# Side-chain replacements in an antibody Fv against a Vibrionales DUF3305 domain-containing protein

Target sequence, which may be one domain of the full protein: MTLSKTEDRWPIECLIEAKEVTSGRWSVTQWQWADVILQPSSSGKPEGDAWILALELFRDERTDYRFNLSSQQPKLFLAIEEENERLKPITLTASQSIAGNFLDGDYLVLSIDMPLAIQAWMEAYIGRHGELLEQRRKKRKGAGRSSGK

Starting Fv sequence: VH: EVQLVQSGAEVKKPGASVKVSCKASGYTFTDYAIHWVRQAPGQGLEWIGGILPLLDFTKYRQKFQGRVTMTADTSTSTVYMELSSLRSEDTAVYYCARNPFAVSSTITFYALDVWGQGTLVTVSS VL: DVQVTQSPSSLSASVGDRVTITCRSSQSLLYSNGKNRLSWYLHKPGKAPQLLIYEASNRASGVPDRFSGSGSGTDFTLTISSLQPEDFATYYCMQYSKFILTFGQGTKVEIK

The two are predicted to dock like this:
């Protein structure tokens, strides 16, 4: 993987941990997205608890990016395939619709707060390509990613 | 202090629609899924579908696909379930219920720990 | 969809009896963290369902010690060690290994 950041592609190092999570009277051990490193190591090699994935922006996802950025807390989403008790992270996205498609496919989906640097970078992307004027599409069934970055 | 409070009982005719509300309080609304479960007279619990506002994600049991719509209003922390083309067999008590864990840890849903009080929907001629 | 099937559909018991209810899943409910995604609920007419057991064996807060859950993979058991008058109800298992939730058909526990 190329570690160079561009206007529409940002390699991100993702740290995943198994952690005890407590909510009210509940305490369970879950996989958790623990950290995002915006300047991955030059090796680009996957480590045990760390993976490098590219955050890519697509023109037809701009409505989702605006929805995310306008929320109380913008998020990144990581889709993970579990194979034989091992994690295989496969997609990093800022689109709730894409994350929802993976959840619909029974993938493990994790979220983390979007770093401000990524928020600014996504704003710049929307600025260069313009706002999509269409209402955000609910239930993007049958919709797929566009190749037109 | 987590609470789910549902709208009141409804009486409908066959072919009509019903929209039941579920108002959440005591937690960060957008981060948790709300599921809808019903019980018809003499029947067991039946999952209808669920909504996760964070992802604007909904999924329905196939038997209800095309007749059910779940929506969320983040400004009021309220989920709505609308069931259309009502039939007599849709007469049931409808419950909303919450998964106790936020998306930020994992987007896998756990047991349903907090339930609304239930809403009786009666469909009769 | 993952299906869960309970046995028996109903039973009659007296106060003080040991009651055992089983739940069988069409697929393994064991998750990558070593926990099973199965829960048990108690339901009485006119009340919302009440969570008893999660992760197959963990009692929810405030649930009496007489309720216990066991099993792993596809086979699970709810045990009431000494039935009390308030325990006459319908019991459901539910799988939550996927977003789609599936309940067993229920087991009605009636007074003898």

Numbering is sequential along each chain shown and follows no antibody scheme. Binder residues are marked heavy or light, and all others belong to the target. The structures and binding effects described here come from computational prediction, not from measurement.

The site spans helices, strands and loops. In the starting design, CDR-H2 lies against a largely helical patch, with heavy L55 on target F77, Q96 and A99, and heavy F57 on target G100, L103 and D104. Salt bridges join heavy K59 to target D104, heavy D56 to target R136, and light K98 to target D106. CDR-H3 meets the strands at target Q30 and V109, while the light chain also covers target R25, W26, V28 and E82.

## CDR-L1 and CDR-H2

Trial 1 makes the replacement light K35F, which is computed to be favorable relative to the starting design. The CDR-L1 lysine has no stable contact with the target, whereas the phenylalanine rests on target V28, a strand residue. Covering this nonpolar side chain with a ring plausibly helps. The binder also shifts, bringing heavy I107 against target W31, light N58 against target W26, and light R59 near the like charge of target R25, so the effect may not be purely local. This variant becomes the best design so far.

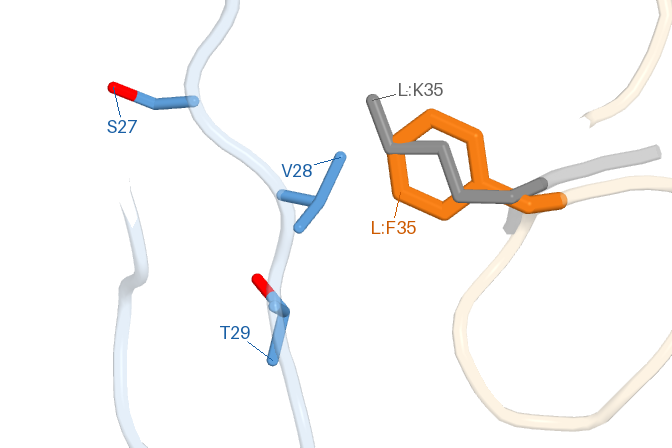
Light K35F beside target S27, V28 and T29, with the old side chain in gray, the new one in orange and target residues in blue. These views use one predicted model apiece and draw its polar contacts as dashes; the text counts only contacts that most of the models share.

Trial 2 combines heavy L52V and heavy D56Q, for a further predicted gain. Leucine and valine at heavy 52 both only graze target L103. Heavy D56 has no steady partner in the shifted pose, but the glutamine lies against target F67 and hydrogen bonds to target Q96 and R137. A neutral amide can both donate and accept hydrogen bonds, and may sit beside an aromatic ring more easily than a carboxylate does. The contacts point toward the glutamine, although the trial does not separate the two replacements. Both are carried forward.

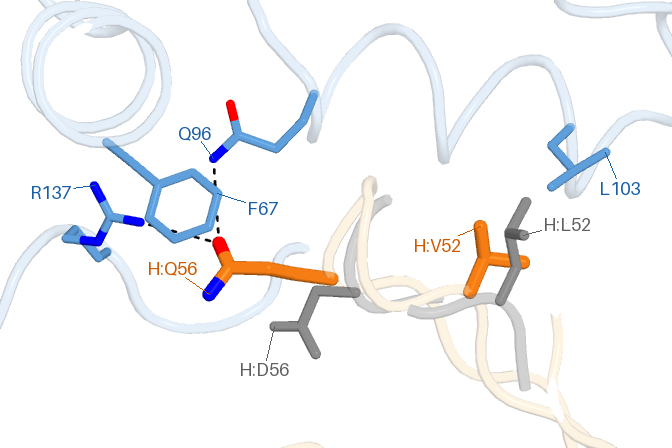
Heavy D56Q and heavy L52V with target F67, Q96, L103 and R137.

## CDR-H3 and the helical patch

Trial 3 tests heavy S105F, and predicted affinity is far lower than for the best design so far. The CDR-H3 serine lightly touches target W31 and L110. The phenylalanine settles on target Q32 instead, and the pose moves. Heavy F57 loses its packing against target D104, heavy K59 its hydrogen bond to that residue's backbone, and light K98 its packing against target D106. The ring is probably too bulky to fit beside the strands without displacing the binder.

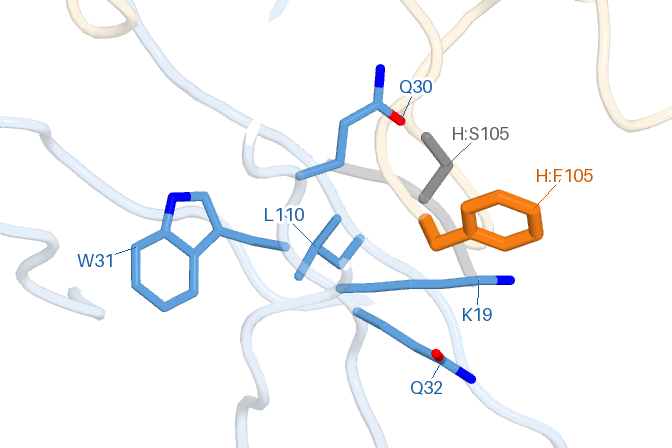
Heavy S105F with target K19, Q30, W31, Q32 and L110.

In trial 4, heavy K59Y gives a large predicted loss. The CDR-H2 lysine holds target D104 through both a salt bridge and a hydrogen bond to its backbone. The tyrosine variant cannot be placed reliably on the target, so its contacts are unknown. Tyrosine has no positive charge to offer the aspartate, which is a likely cause.

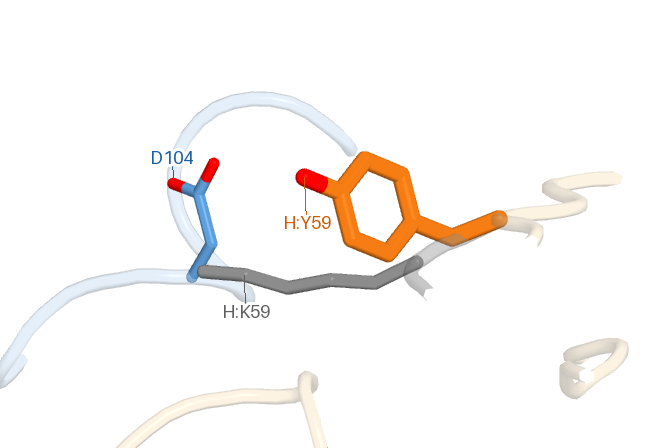
Heavy K59Y with target D104.

Trial 5 introduces heavy L55V, and the variant is predicted to bind more weakly. In the best design so far, this leucine fits against target F77, A99 and L103. Valine keeps target F77 and meets target Q96, but gives up the other contacts. It is still nonpolar, yet appears too short to span the hydrophobic patch.

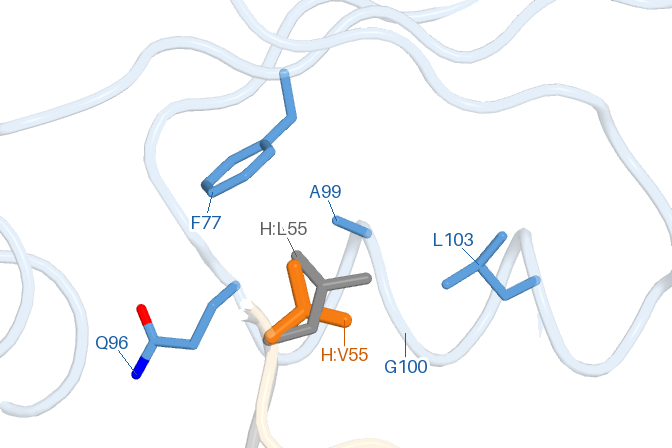
Heavy L55V with target F77, Q96, A99, G100 and L103.

Trial 6 makes heavy L55Q at the same position and scores far below the best design so far. No dependable pose emerges. Glutamine has the reach that valine lacks, but would put a polar amide where leucine meets target F77, A99 and L103. Together, the two trials suggest that length matters here and nonpolar character matters more.

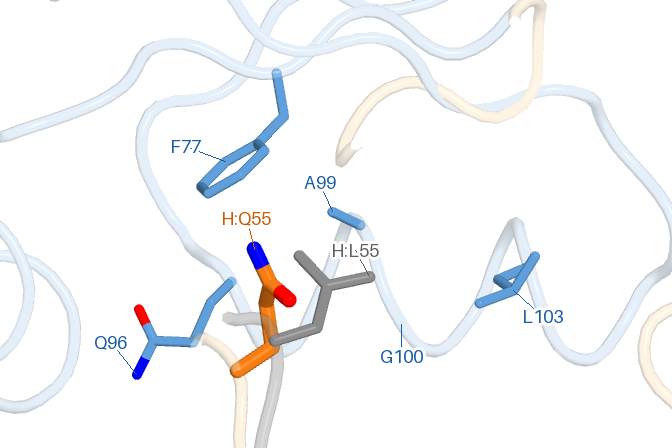
Heavy L55Q, laid onto the earlier design's pose, with target F77, Q96, A99, G100 and L103.

## Light-chain contacts and the heavy-chain loops

Trial 7 pairs heavy L55Q with light Y54N, a combination computed to be strongly unfavorable. Light Y54, a framework residue, only brushes target S23, whereas heavy L55 sits in the hydrophobic patch. The variant's placement is again uncertain. Because heavy L55Q alone gives a large predicted loss, the trial says little about the asparagine.

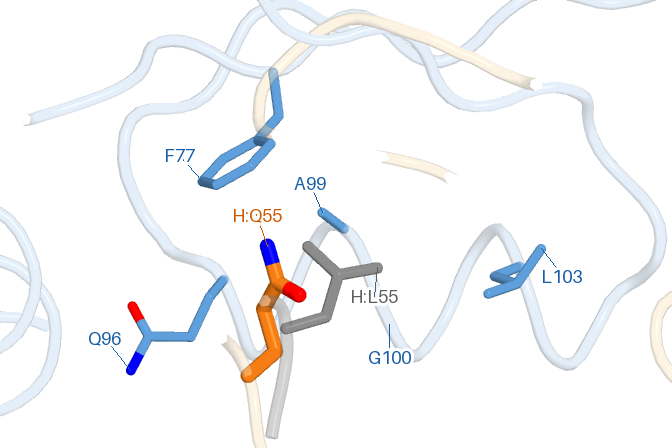
Heavy L55Q in the paired variant, laid onto the earlier design's pose, with target F77, Q96, A99, G100 and L103.

In trial 8, light N58T leaves predicted affinity about the same. This CDR-L2 asparagine has no persistent contact in the best design so far, and threonine only just reaches target S23. Exchanging small polar residues at the rim seems to matter little, and the asparagine is retained.

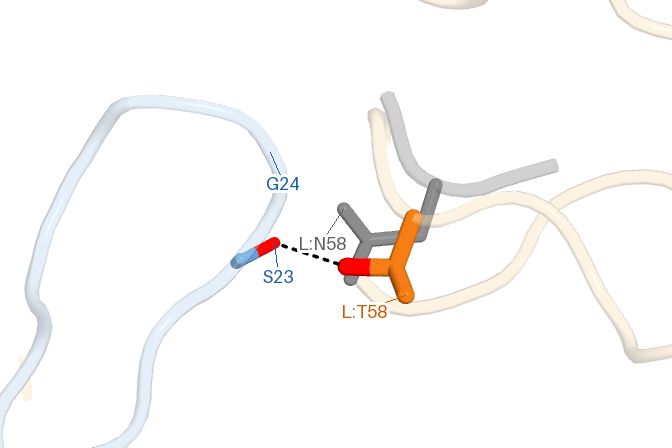
Light N58T with target S23 and G24.

Trial 9 combines heavy A102L and light K98R, and the variant is predicted to bind much more weakly. Neither alanine nor leucine at heavy 102 makes a steady target contact. In CDR-L3, arginine keeps the lysine's salt bridge to target D106 but loses its packing there. The binder shifts, setting light Y54 on target W26 and light S61 on target R25. Meanwhile, heavy K59 loses its hydrogen bond to the backbone of target D104, and heavy S104 its backbone pairing with target S111. Either larger side chain could cause the displacement, and neither is kept.

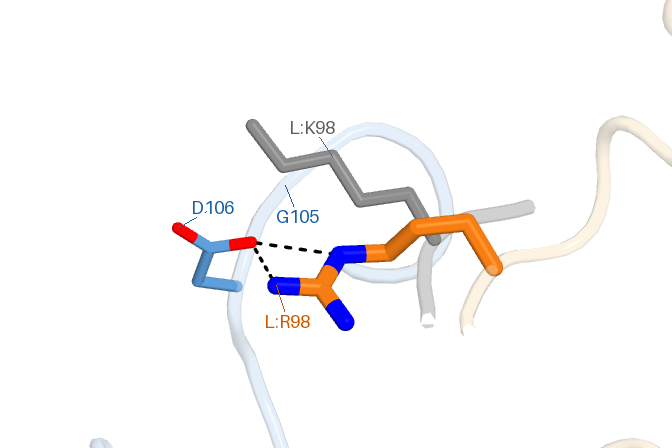
Light K98R with target G105 and D106.

Trial 10 makes heavy L55R and light Y31H, with a large predicted loss. The original leucine contacts target F77, A99 and L103, and the tyrosine lies against target E82. The variant has no trustworthy pose from which to read new contacts. A charge in the nonpolar patch is a plausible cause, consistent with the glutamine result, although the histidine may also contribute.

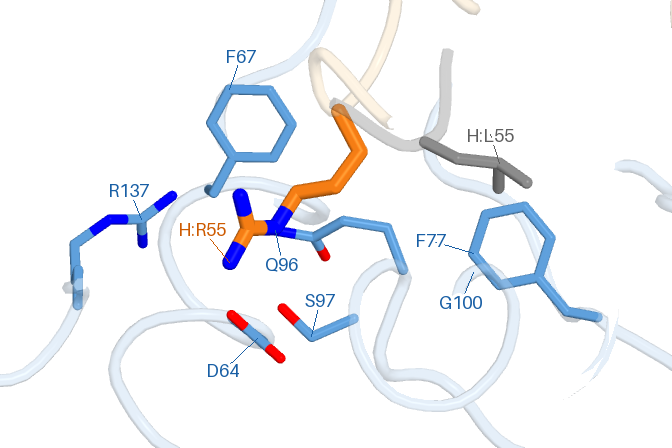
Heavy L55R, laid onto the earlier design's pose, with target residues including F67, F77, Q96 and R137.

In trial 11, heavy Q56D together with light F35R scores below the best design so far. Aspartate gives up the glutamine's packing against target F67 and its hydrogen bonds to target Q96 and R137, leaving a marginal contact with target K139. Arginine still lies on target V28, though a charged side chain may suit that surface less well than a ring. The result agrees with trials 1 and 2, but the loss cannot be divided between the replacements.

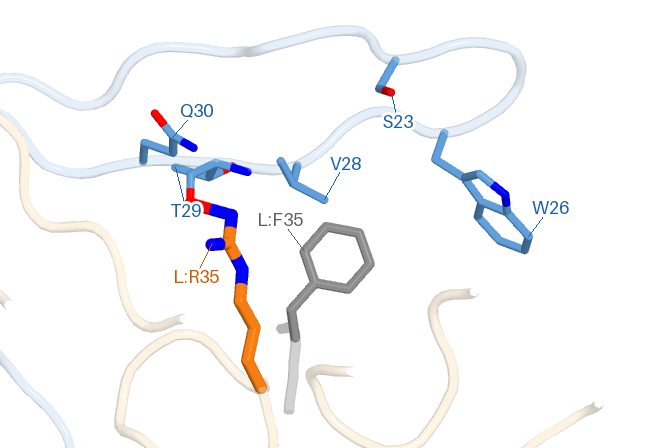
Light F35R with target S23, W26, V28, T29 and Q30.

## CDR-H3, CDR-L1 and the target strands

Trial 12 tests heavy T106S, which is computed to be strongly unfavorable. Threonine makes only glancing contacts with target W31, Q32 and L110, while serine sits against target W31 and hydrogen bonds to its backbone. However, the pose moves, breaking the hydrogen bonds from heavy K59 and heavy S104 to the backbone of target D104 and S111, respectively. Light K98 also loses its packing against target D106. The branched threonine may help hold the loop's shape, and the new local contacts apparently do not repay those lost elsewhere.

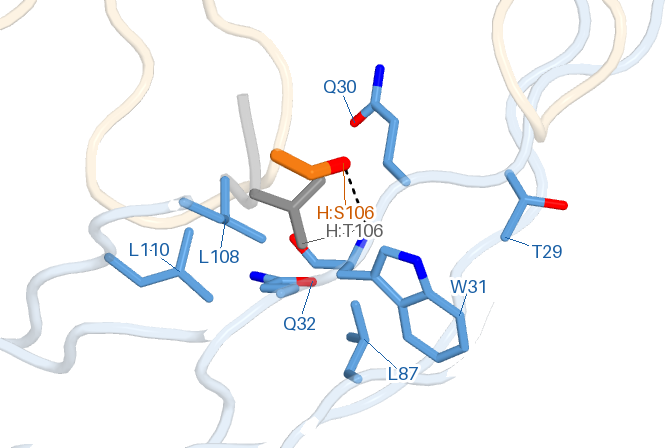
Heavy T106S with target residues including Q30, W31, Q32 and L110.

Trial 13 pairs heavy I107F with light N33T, and predicted affinity is essentially unchanged. Phenylalanine keeps the isoleucine's contact with target L108 and adds packing and a backbone-to-backbone hydrogen bond with target W31. Light 33 trades target T29 for target L87, while light F35 picks up target T29. The added contacts bring no net benefit, so the replacements may each be neutral or may offset one another. Neither is carried forward.

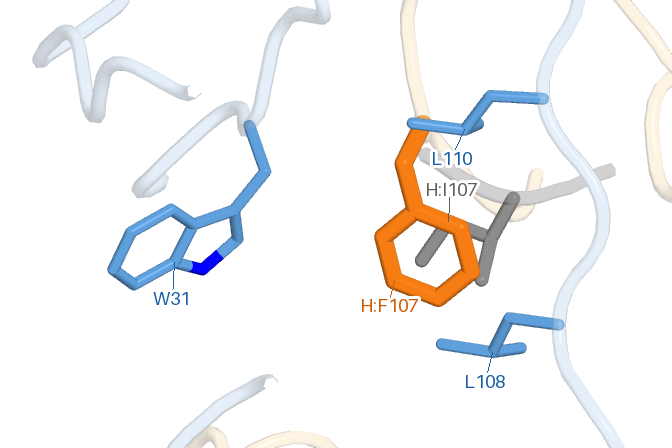
Heavy I107F with target W31, L108 and L110.

Trial 14 introduces heavy N99G, and the variant is predicted to bind more tightly. Neither residue at this CDR-H3 position has a steady target contact, so direct contacts do not explain the gain. Elsewhere, light F99 now rests on target L103 and forms a backbone hydrogen bond to target D106. Removing the side chain may give the neighboring loops room or flexibility to settle. This variant becomes the best design so far.

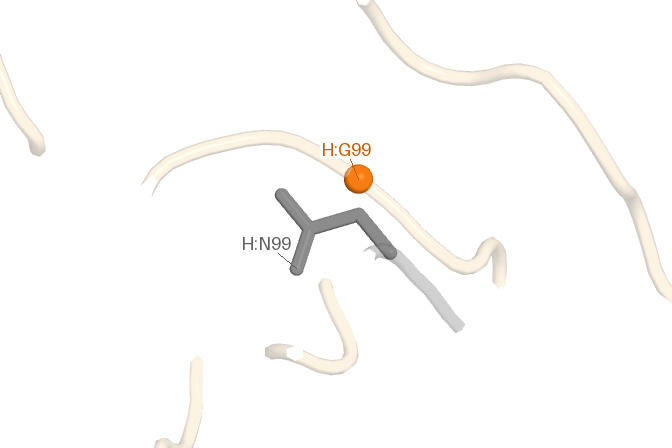
Heavy N99G, with no target residue close enough to be drawn.

In trial 15, heavy F109L with light S32K scores about level with the best design so far. Heavy F109 skims target T29 and W31, and leucine skims only the former. Light S32 hydrogen bonds to target E82 and lies against target E82 and E85. Lysine contacts target E82 and hydrogen bonds to its backbone, but forms no salt bridge despite the acidic surroundings. Heavy V103 gains packing against target F77, and heavy I107 against target L87. These gains and losses may balance, and neither replacement is kept.

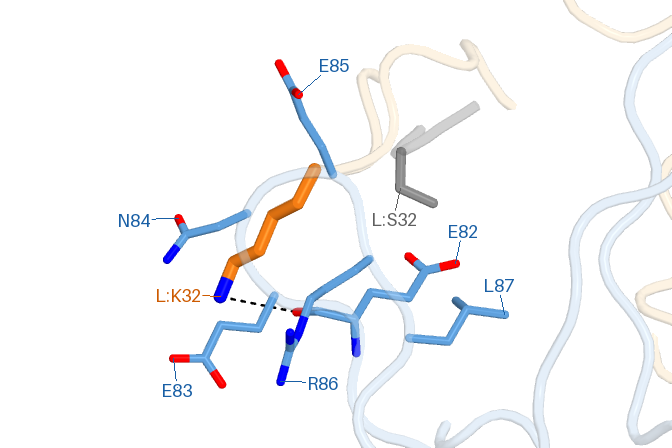
Light S32K with target E82, E83, N84, E85, R86 and L87.

## The assembled interface

The overall best design is that of trial 14, carrying light K35F and heavy L52V, D56Q and N99G. Its predicted affinity is far higher than that of the starting design, and its interface is modelled with confidence.

Its sequence: VH: EVQLVQSGAEVKKPGASVKVSCKASGYTFTDYAIHWVRQAPGQGLEWIGGIVPLLQFTKYRQKFQGRVTMTADTSTSTVYMELSSLRSEDTAVYYCARGPFAVSSTITFYALDVWGQGTLVTVSS VL: DVQVTQSPSSLSASVGDRVTITCRSSQSLLYSNGFNRLSWYLHKPGKAPQLLIYEASNRASGVPDRFSGSGSGTDFTLTISSLQPEDFATYYCMQYSKFILTFGQGTKVEIK

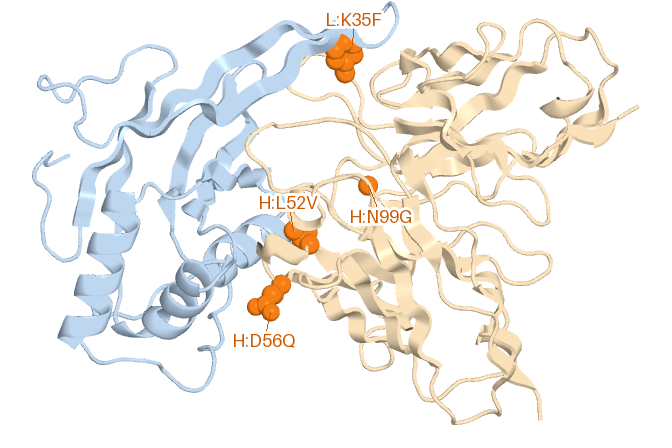
The whole final complex, with the target in pale blue, the binder in pale orange and side chains that differ from the start as orange spheres.

The predictions favor nonpolar coverage of target F77, A99 and L103, flanked by positive charge. Leucine is preferred at heavy 55 over the shorter valine or the polar glutamine, and heavy V52, L54, F57 and F101 and light F99 extend that coverage. Lysine at heavy 59 pairs with target D104, and lysine at light 98 with target D106. Phenylalanine at light 35 suits target V28. Glutamine at heavy 56, beside target F67, is favored in combination with valine at heavy 52.

Along the strands, the favored CDR-H3 pairs its backbone with the target's, joining heavy S104, S105 and I107 to target W31, W33 and S111. The predictions prefer glycine at heavy 99, a small serine at heavy 105 and threonine at heavy 106. They tolerate threonine at light 58, and the paired replacements tried at heavy 107 with light 33 and at heavy 109 with light 32. They disfavor polarity at heavy 55, an uncharged ring at heavy 59, bulk at heavy 105, and replacements that gain a contact in one place while loosening those at target D104, D106 and S111.